# Reshaping a minibinder for a ChrR-like cupin

The target is a ChrR-like cupin domain-containing protein.

Target sequence: MLCGSGSGGPNYQQFVASFAQPLNEEESVPQSQSTDGMSYLAVDEAPWEEQTPLSRRKILRLEEDIYIAIVQWDPGFTLPTMDVHGGEETLYVLAGTFVDQFRTSGPGTAIRGTPGSSHQPSTPDGVTFLVTRTLLPGERERIAPRSSPLF

Starting binder sequence: SFKEELKKLIKSKPGDYPDKLDEWLDNFVEDNEAKVYSEEEQKAIRKEYKKQAEILIKRLKKQ

Predicted complex (target, then binder):
């Protein structure tokens, strides 16, 4: 899924997904370091999972009920299909602009989509954002990851 | 990476490029989207991915 992802297509009820498989992280992937239930990762050092020609992500968590990723869209990216939120979604814009039918949002904006909400976002100038999404049964499949979650 | 794959397409023999891009898009959509999306959704996705690929190709040719 792409608004937070979705496979290739960000899209699939949608959101949080696709990479070349098997996993592309056979290259020197930084590992998180774990101590006493705490894990730490220098995200800038981790490789991107390519989703579409203009988009990529770093999946931090992917479980049956939660998806967390850093997502980056290049200028001119538009989500191919309507992004429908089964569970709650929260985004935080780290850089650039996140545009949907309702608003243009810049860095420092937190965006919440309630369950059942939808939008089709784009970015004329490029955007990087953090997304957290609660997943309903069946939504994890539409994430379609090509890489292992970093945590 | 997509950049590397598309750079290979740009360096293809004259006349191969349009067909190779369409083949790449067809394979990419089938490999990643066909299990999740309806045929109509896949058509919309492919159309958008082609636009994205063409944008990226134009940027790569400027380098």
């Amino acid at each position: 899924m792409l608004c937070g992802s979705g496979s290739g297509g960000p899209n699939y009820q949608q959101f949080v997904a696709s990479f070349a498989q098997p996993l592309n992280e056979e290259e020197s992937v930084p590992q998180s370091q774990s101590t006493d239930g705490m894990s730490y990762l220098a995200v800038d050092e981790a490789p991107w999972e390519e989703q579409t020609p203009l988009s990529r992500r770093k999946i931090l968590r992917l479980e049956e009920d939660i998806y967390i990723a850093i997502v980056q869209w290049d200028p001119g990216f538009t989500l191919p299909t309507m992004d429908v939120h089964g569970g709650e979604e929260t985004l935080y814009v780290l850089a650039g602009t996140f545009v949907d039918q309702f608003r243009t949002s810049g860095p420092g904006t937190a965006i919440r989509g309630t369950p059942g909400s939808s939008h089709q976002p784009s970015t004329p100038d490029g955007v990087t954002f953090l997304v957290t999404r609660t997943l309903l049964p069946g939504e994890r499949e539409r994430i379609a990851p090509r890489s292992s979650p970093l945590f | 990476s997509f950049k590397e794959e598309l750079k290979k397409l740009i360096k293809s023999k004259p006349g191969d490029y349009p067909d190779k891009l369409d083949e790449w898009l067809d394979n990419f959509v089938e490999d990643n989207e066909a299990k999740v999306y309806s045929e109509e959704e896949q058509k919309a996705i492919r159309k958008e991915y082609k636009k994205q690929a063409e944008i990226l190709i134009k940027r790569l040719k400027k380098q």

Every structure and change in binding described here is a computational prediction, not an experimental observation.

## Helix 3 and the target's loops

How is binding affected by I55M and R59P, both in the binder's helix 3?

Prediction: Very negatively, with no reliable bound structure. Originally, I55 rests on target L54, and R59 hydrogen-bonds to the backbone of target P75. Proline cannot donate that bond and may distort the helix, though the methionine could also contribute.

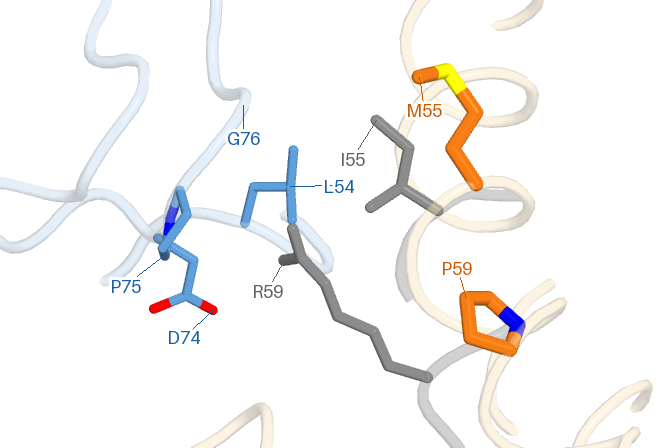
I55M and R59P near target L54 and P75, with old side chains gray, new ones orange and target residues blue. These views use one predicted model apiece and draw its polar contacts as dashes; the discussion ignores those that don't recur across predictions.

With Q52L, does the binder become less sticky toward the target?

Prediction: Yes, much less, and its placement becomes uncertain. From helix 3, Q52 hydrogen-bonds to target T52 and the backbones of L54 and T78, while nestling against P53 and F77. Leucine's side chain cannot make those bonds, which probably explains the loss.

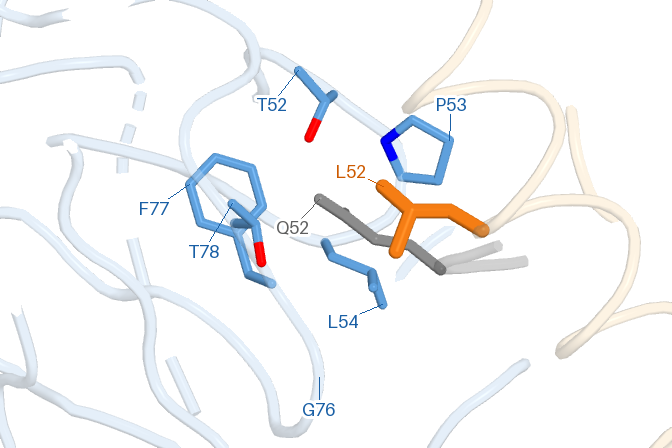
Q52L among target T52, P53, L54, F77 and T78.

Do K20A and I45V together hurt or help binding?

Prediction: They help, and this variant becomes the working design. Position 20, in helix 2, has no lasting contact either way. In helix 3, the smaller valine keeps target P80 but leaves T81. Binder F2, F28 and N32 gain contacts around target G8 and G9, while F28 leaves target R146. Neither change can be credited alone.

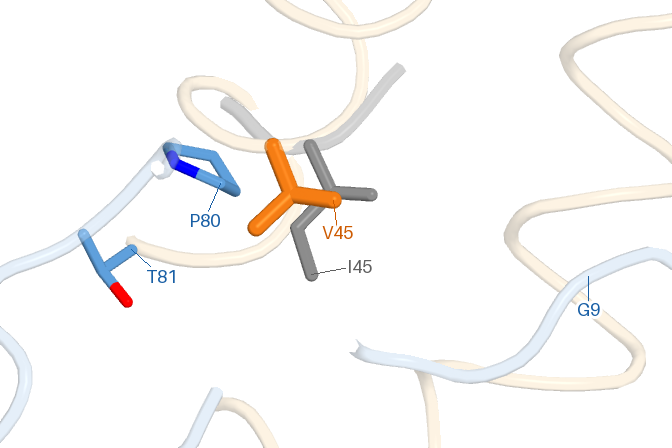
I45V with target G9, P80 and T81.

True or false: I55Q would cost the binder some binding.

Prediction: True, binding weakens. Glutamine still touches target L54, but the binder shifts and its F2 loses a backbone hydrogen bond to target E50. A polar amide is probably a poorer partner for leucine than isoleucine is.

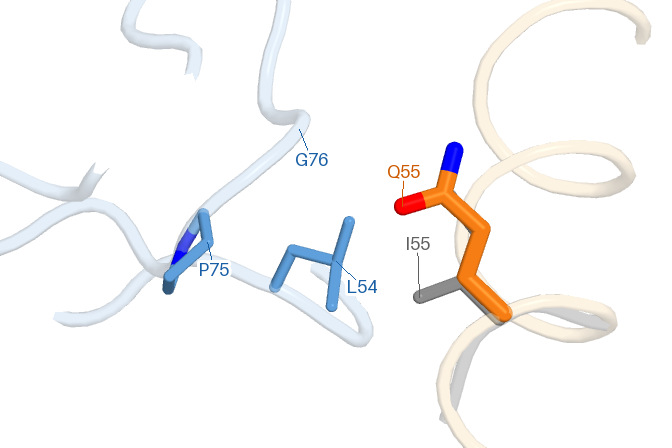
I55Q beside target L54, P75 and G76.

Suppose Y37Q and Y49L were present. Would this be a poorer binder?

Prediction: No, about as good, and neither change is kept. In the binder's loop, Q37 trades tyrosine's glancing contacts for target N11. In helix 3, L49 keeps target T52 and adds F19. The repositioned binder loses contacts with target G8 and G9, perhaps cancelling these gains.

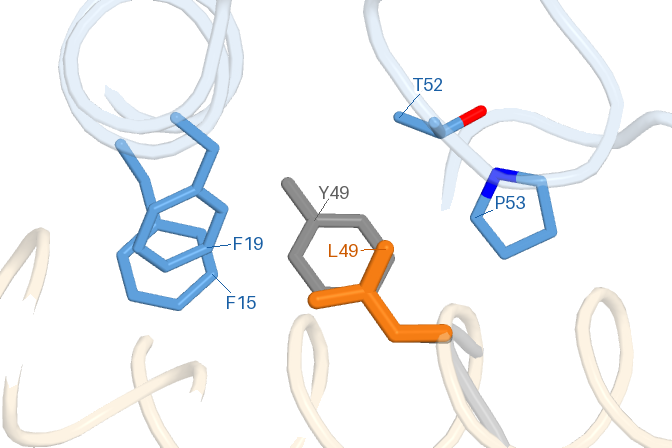
Y49L near target F19 and T52, with the old binder laid onto the new pose.

Is binding preserved in the variant with F28W, Y49F and Q52N?

Prediction: No, it is greatly reduced, and no convincing complex emerges. Beforehand, F28 in helix 2 lies against target G8 and G9, and Y49 against target T52. Asparagine may be too short for Q52's hydrogen bonds, but the aromatic changes could matter too.

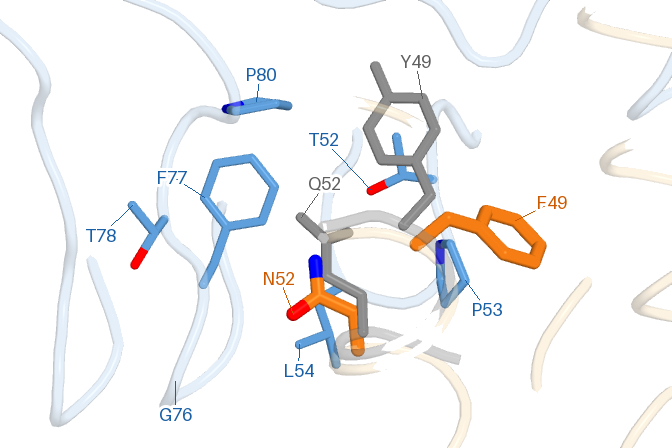
Q52N and Y49F near target T52, L54 and F77.

## Helices 1 and 2 alongside helix 3

What do E5L and E33M do to binding?

Prediction: They weaken it. Position 5, in helix 1, has no settled target partner before or after. In helix 2, methionine gives up E33's hydrogen bond to target S7. The binder also moves, parting its F2 from target E50, and either loss could contribute.

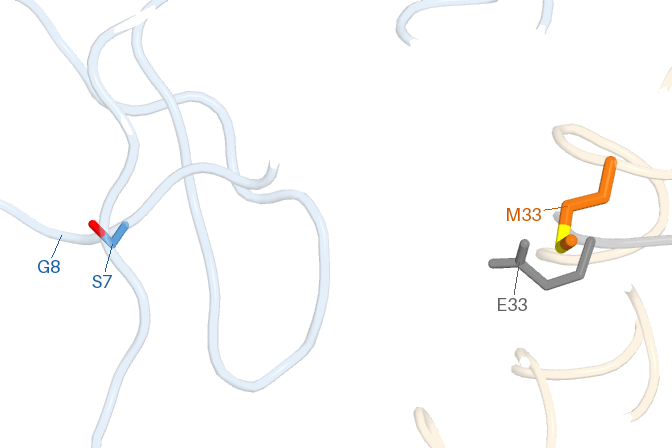
E33M beside target S7 and G8.

With Y49F and R59Q, does the binder lose some of its grip?

Prediction: Yes, it does. F49 keeps target T52 and adds P53, and Q59 still bonds to the backbone of target P75. However, Q59 no longer lies against that proline, and a shift breaks binder F2's bond to target E50. These losses may outweigh the added contact.

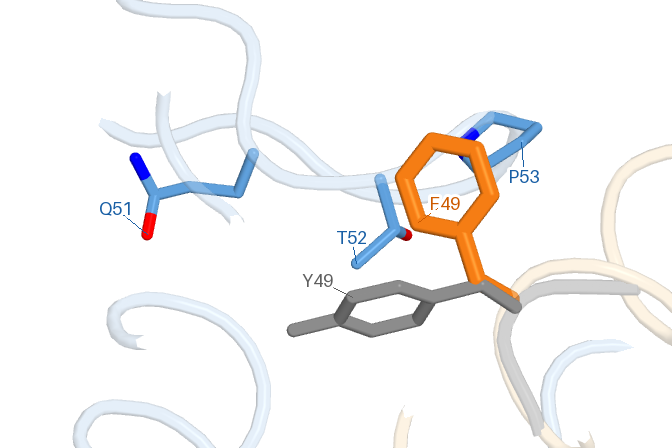
Y49F near target T52 and P53, with the old binder laid onto the new pose.

Would you say N32S with K61L hurts or helps?

Prediction: It helps, and both changes join the working design. In helix 2, N32 contacts target G8, G9 and P10, whereas serine only brushes target R146. Position 61, in helix 3, stays off the interface. Binder F28 moves from the target's glycines to T52 and P53, possibly a better seat for its ring.

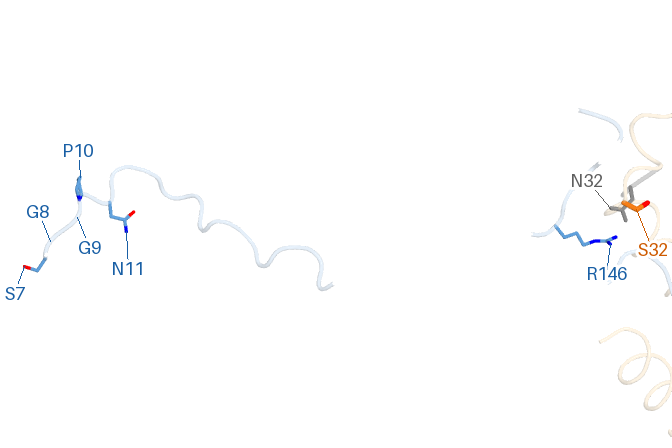
N32S with target G8, G9, P10 and R146.

True or false: F2I, in helix 1, would weaken binding.

Prediction: False; binding improves, and the change is kept. Isoleucine retains the backbone hydrogen bond to target E50 and the contacts with T52 and P53, dropping Q51. Binder E41 now reaches target T81. The smaller, branched side chain may fit this edge more comfortably.

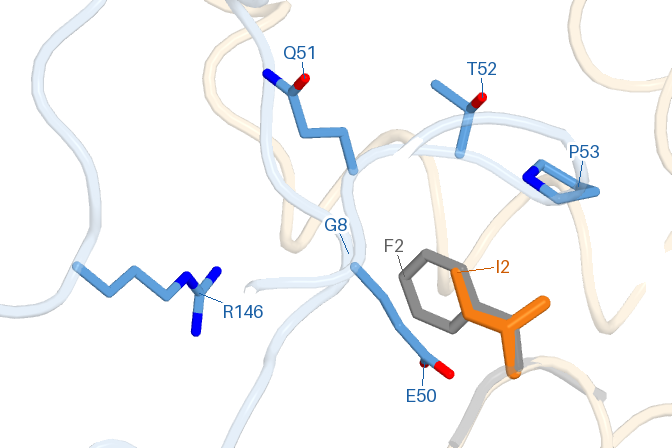
F2I against target E50, Q51, T52 and P53.

Suppose the binder carried F28D and A44Y. Would it bind more poorly?

Prediction: Yes, it would. D28 exchanges packing against target T52 and P53 for a salt bridge and backbone bond to R146, while Y44, in helix 3, settles on target P80. As the binder shifts, its W24 leaves target P53 and its V45 leaves target P80. The new polar contacts apparently cannot repay the lost packing.

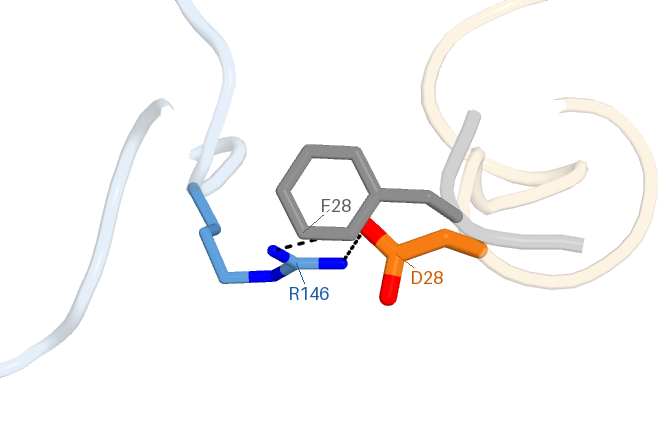
F28D beside target R146, with the old binder laid onto the new pose.

Is binding preserved with E4N?

Prediction: Yes, essentially unchanged, and the working design keeps E4. Neither residue at this helix 1 position engages the target consistently. Binder Q52 regains its bond to the backbone of target T78, without evident benefit.

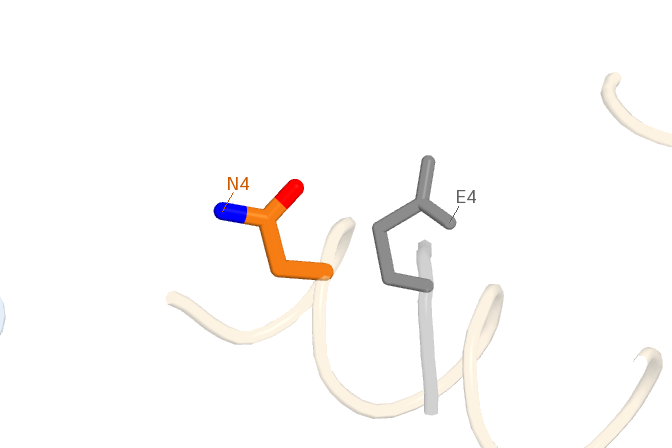
E4N, with no target residue near enough to draw.

## The binder's loop and the surrounding helices

How do S32N, Y37S and E48G affect binding?

Prediction: Positively, and all three are carried forward. The restored N32 hydrogen-bonds to target R146, and S37 grazes target R142. In helix 3, glycine surrenders E48's bond to the backbone of target T78 and most contact with P80. Meanwhile, target R142 gains a backbone hydrogen bond from binder V36 and a salt bridge with binder E41. Engaging both arginines plausibly drives the gain, though no single change is isolated.

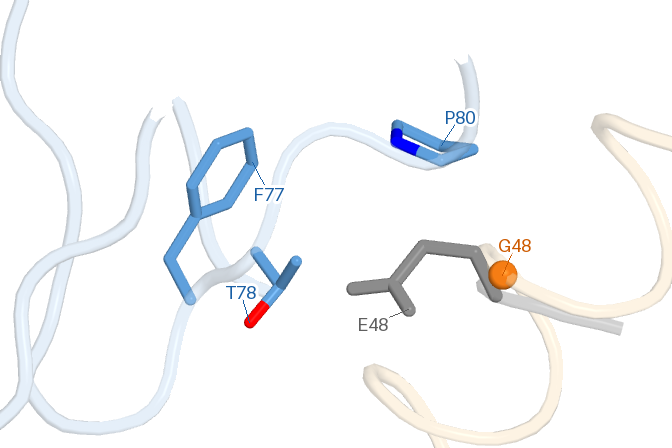
E48G near target F77, T78 and P80.

With K3R and L25A, is the binder any less sticky?

Prediction: No, about equally sticky, and neither is adopted. Arginine keeps lysine's charge and its marginal contact with target E50. Position 25, in helix 2, makes no sustained contact as either residue.

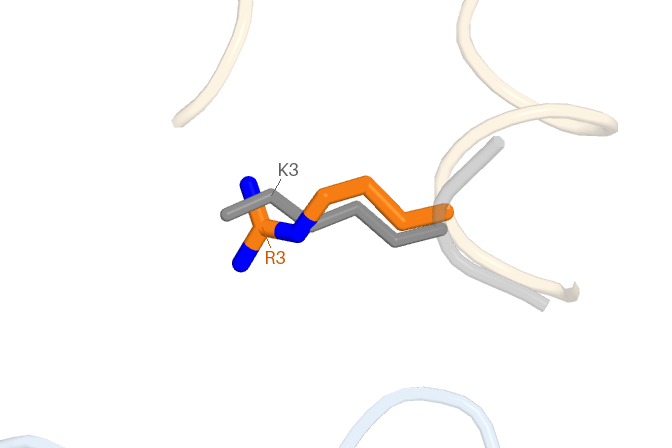
K3R, with no target residue close enough to show.

Do L6I, W24F and Q42A help binding or hurt it?

Prediction: They hurt it badly. I6, in helix 1, reaches target P53, but F24, in helix 2, loses tryptophan's contact with that proline. Position 42 remains off the interface. Binder I2 and V36 also lose their backbone bonds to target E50 and R142, respectively, suggesting a wider disturbance.

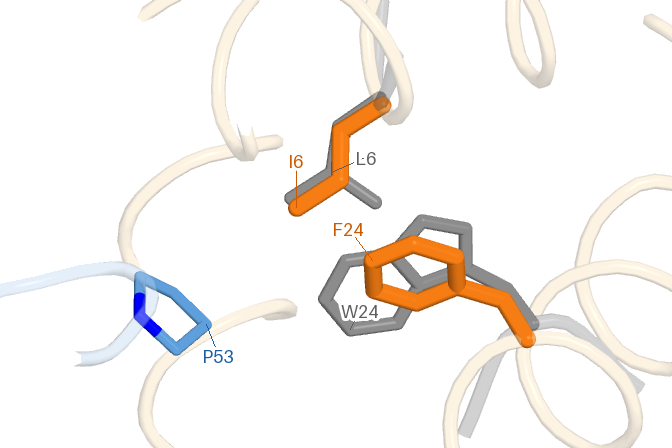
W24F and L6I around target P53.

True or false: I2F, N32L and G48E together would cost binding.

Prediction: True, a great deal. F2 touches target E50 without the backbone bond, and L32 touches target R146 without asparagine's hydrogen bond. E48 lies against target T78 and P80, but binder Q52 loses its bond to that threonine. The missing bonds are a likely cause, though blame cannot be divided among the changes.

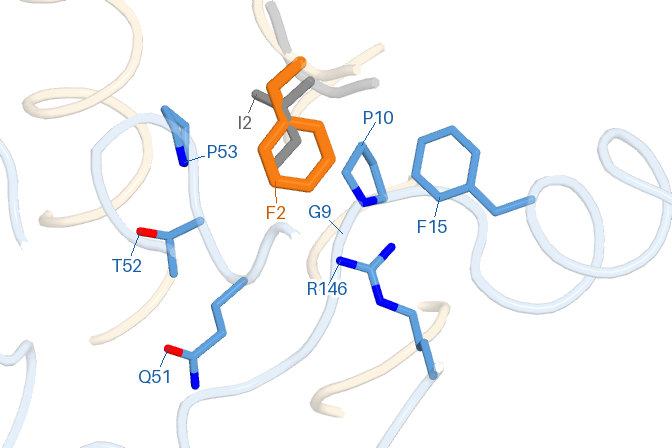
I2F near target Q51, T52 and P53, with the old binder laid onto the new pose.

If P18D and K35E were present, would the binder be poorer?

Prediction: No, about as good, and the working design stands. Neither position 18 in helix 2 nor position 35 in the loop holds on to the target before or after, which may be why the added negative charge is tolerated.

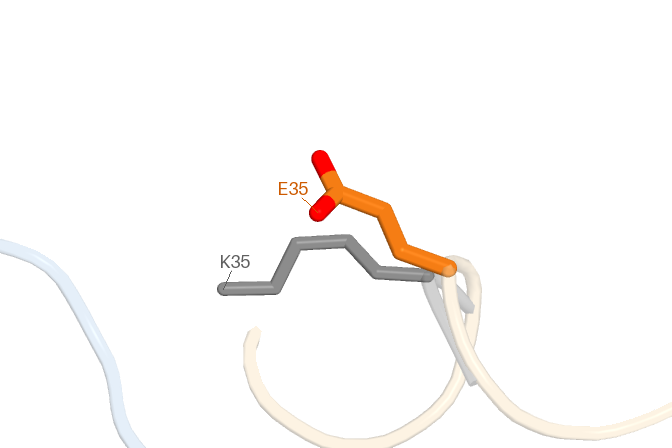
K35E, with the old binder laid onto the new pose and no target residue nearby.

## Around target P53

Does binding hold up in the Q52W variant?

Prediction: No, it falls sharply, leaving no dependable bound arrangement. Tryptophan is probably too bulky for the space by target P53 and F77, and unable to reproduce glutamine's bonds to target T52, L54 and T78.

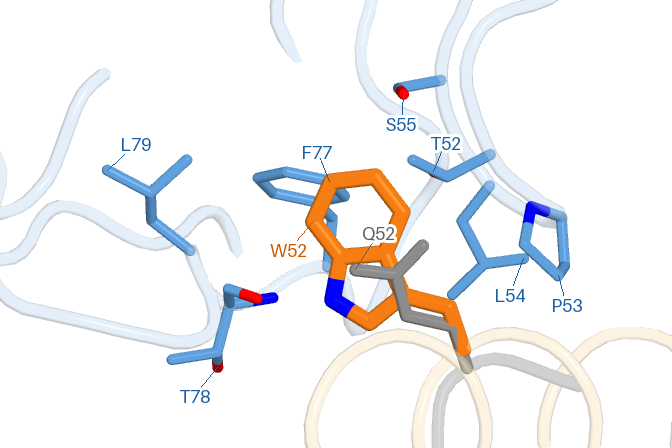
Q52W laid onto the earlier design's pose, among target T52, P53, L54, F77 and T78.

How is binding affected by L6I and W24F without Q42A?

Prediction: Very negatively, so the damage does not require Q42A. Again I6 gains target P53 as F24 loses it, and binder I2 loses its bond to target E50. Tryptophan's broad ring may help seat the binder, although L6I could share responsibility.

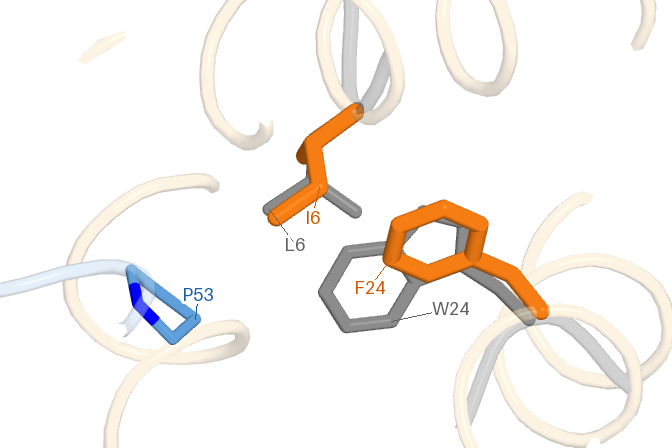
L6I and W24F beside target P53.

## The interface as a whole

The best design carries F2I, K20A, Y37S, I45V, E48G and K61L, with position 32 back to asparagine. It is predicted to bind far better than the starting design.

Final binder sequence: SIKEELKKLIKSKPGDYPDALDEWLDNFVEDNEAKVSSEEEQKAVRKGYKKQAEILIKRLLKQ

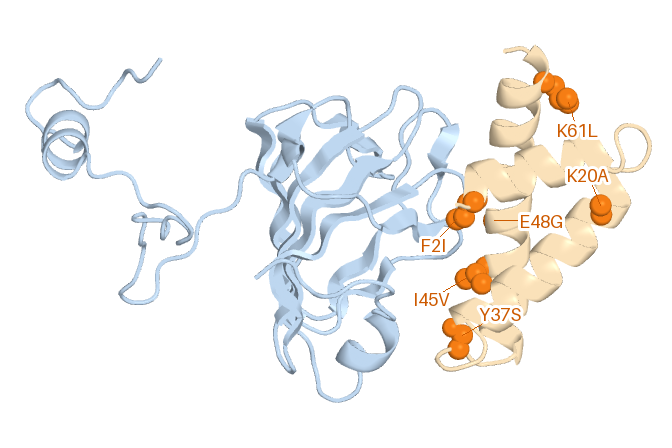
The final complex, with the target pale blue, the binder pale orange and side chains that differ from the start as orange spheres.

The predictions favor glutamine at binder position 52, bonding to target T52 and the backbones of L54 and T78. Around it they favor nonpolar surfaces: I2, W24, A53 and L56 against target P53, I55 against target L54, and V45 and Y49 against target P80.

At the edges, the favored design supplies polar partners: the I2 backbone for target E50, R59 for the backbone of target P75, N32 for target R146, and acidic E41 with the V36 backbone for target R142.

The predictions argue against replacing Q52 or putting a polar side chain at binder position 55. Less directly, because these changes come in combinations, they also discourage proline in helix 3, a smaller ring at 24, aspartate at 28 and leucine at 32.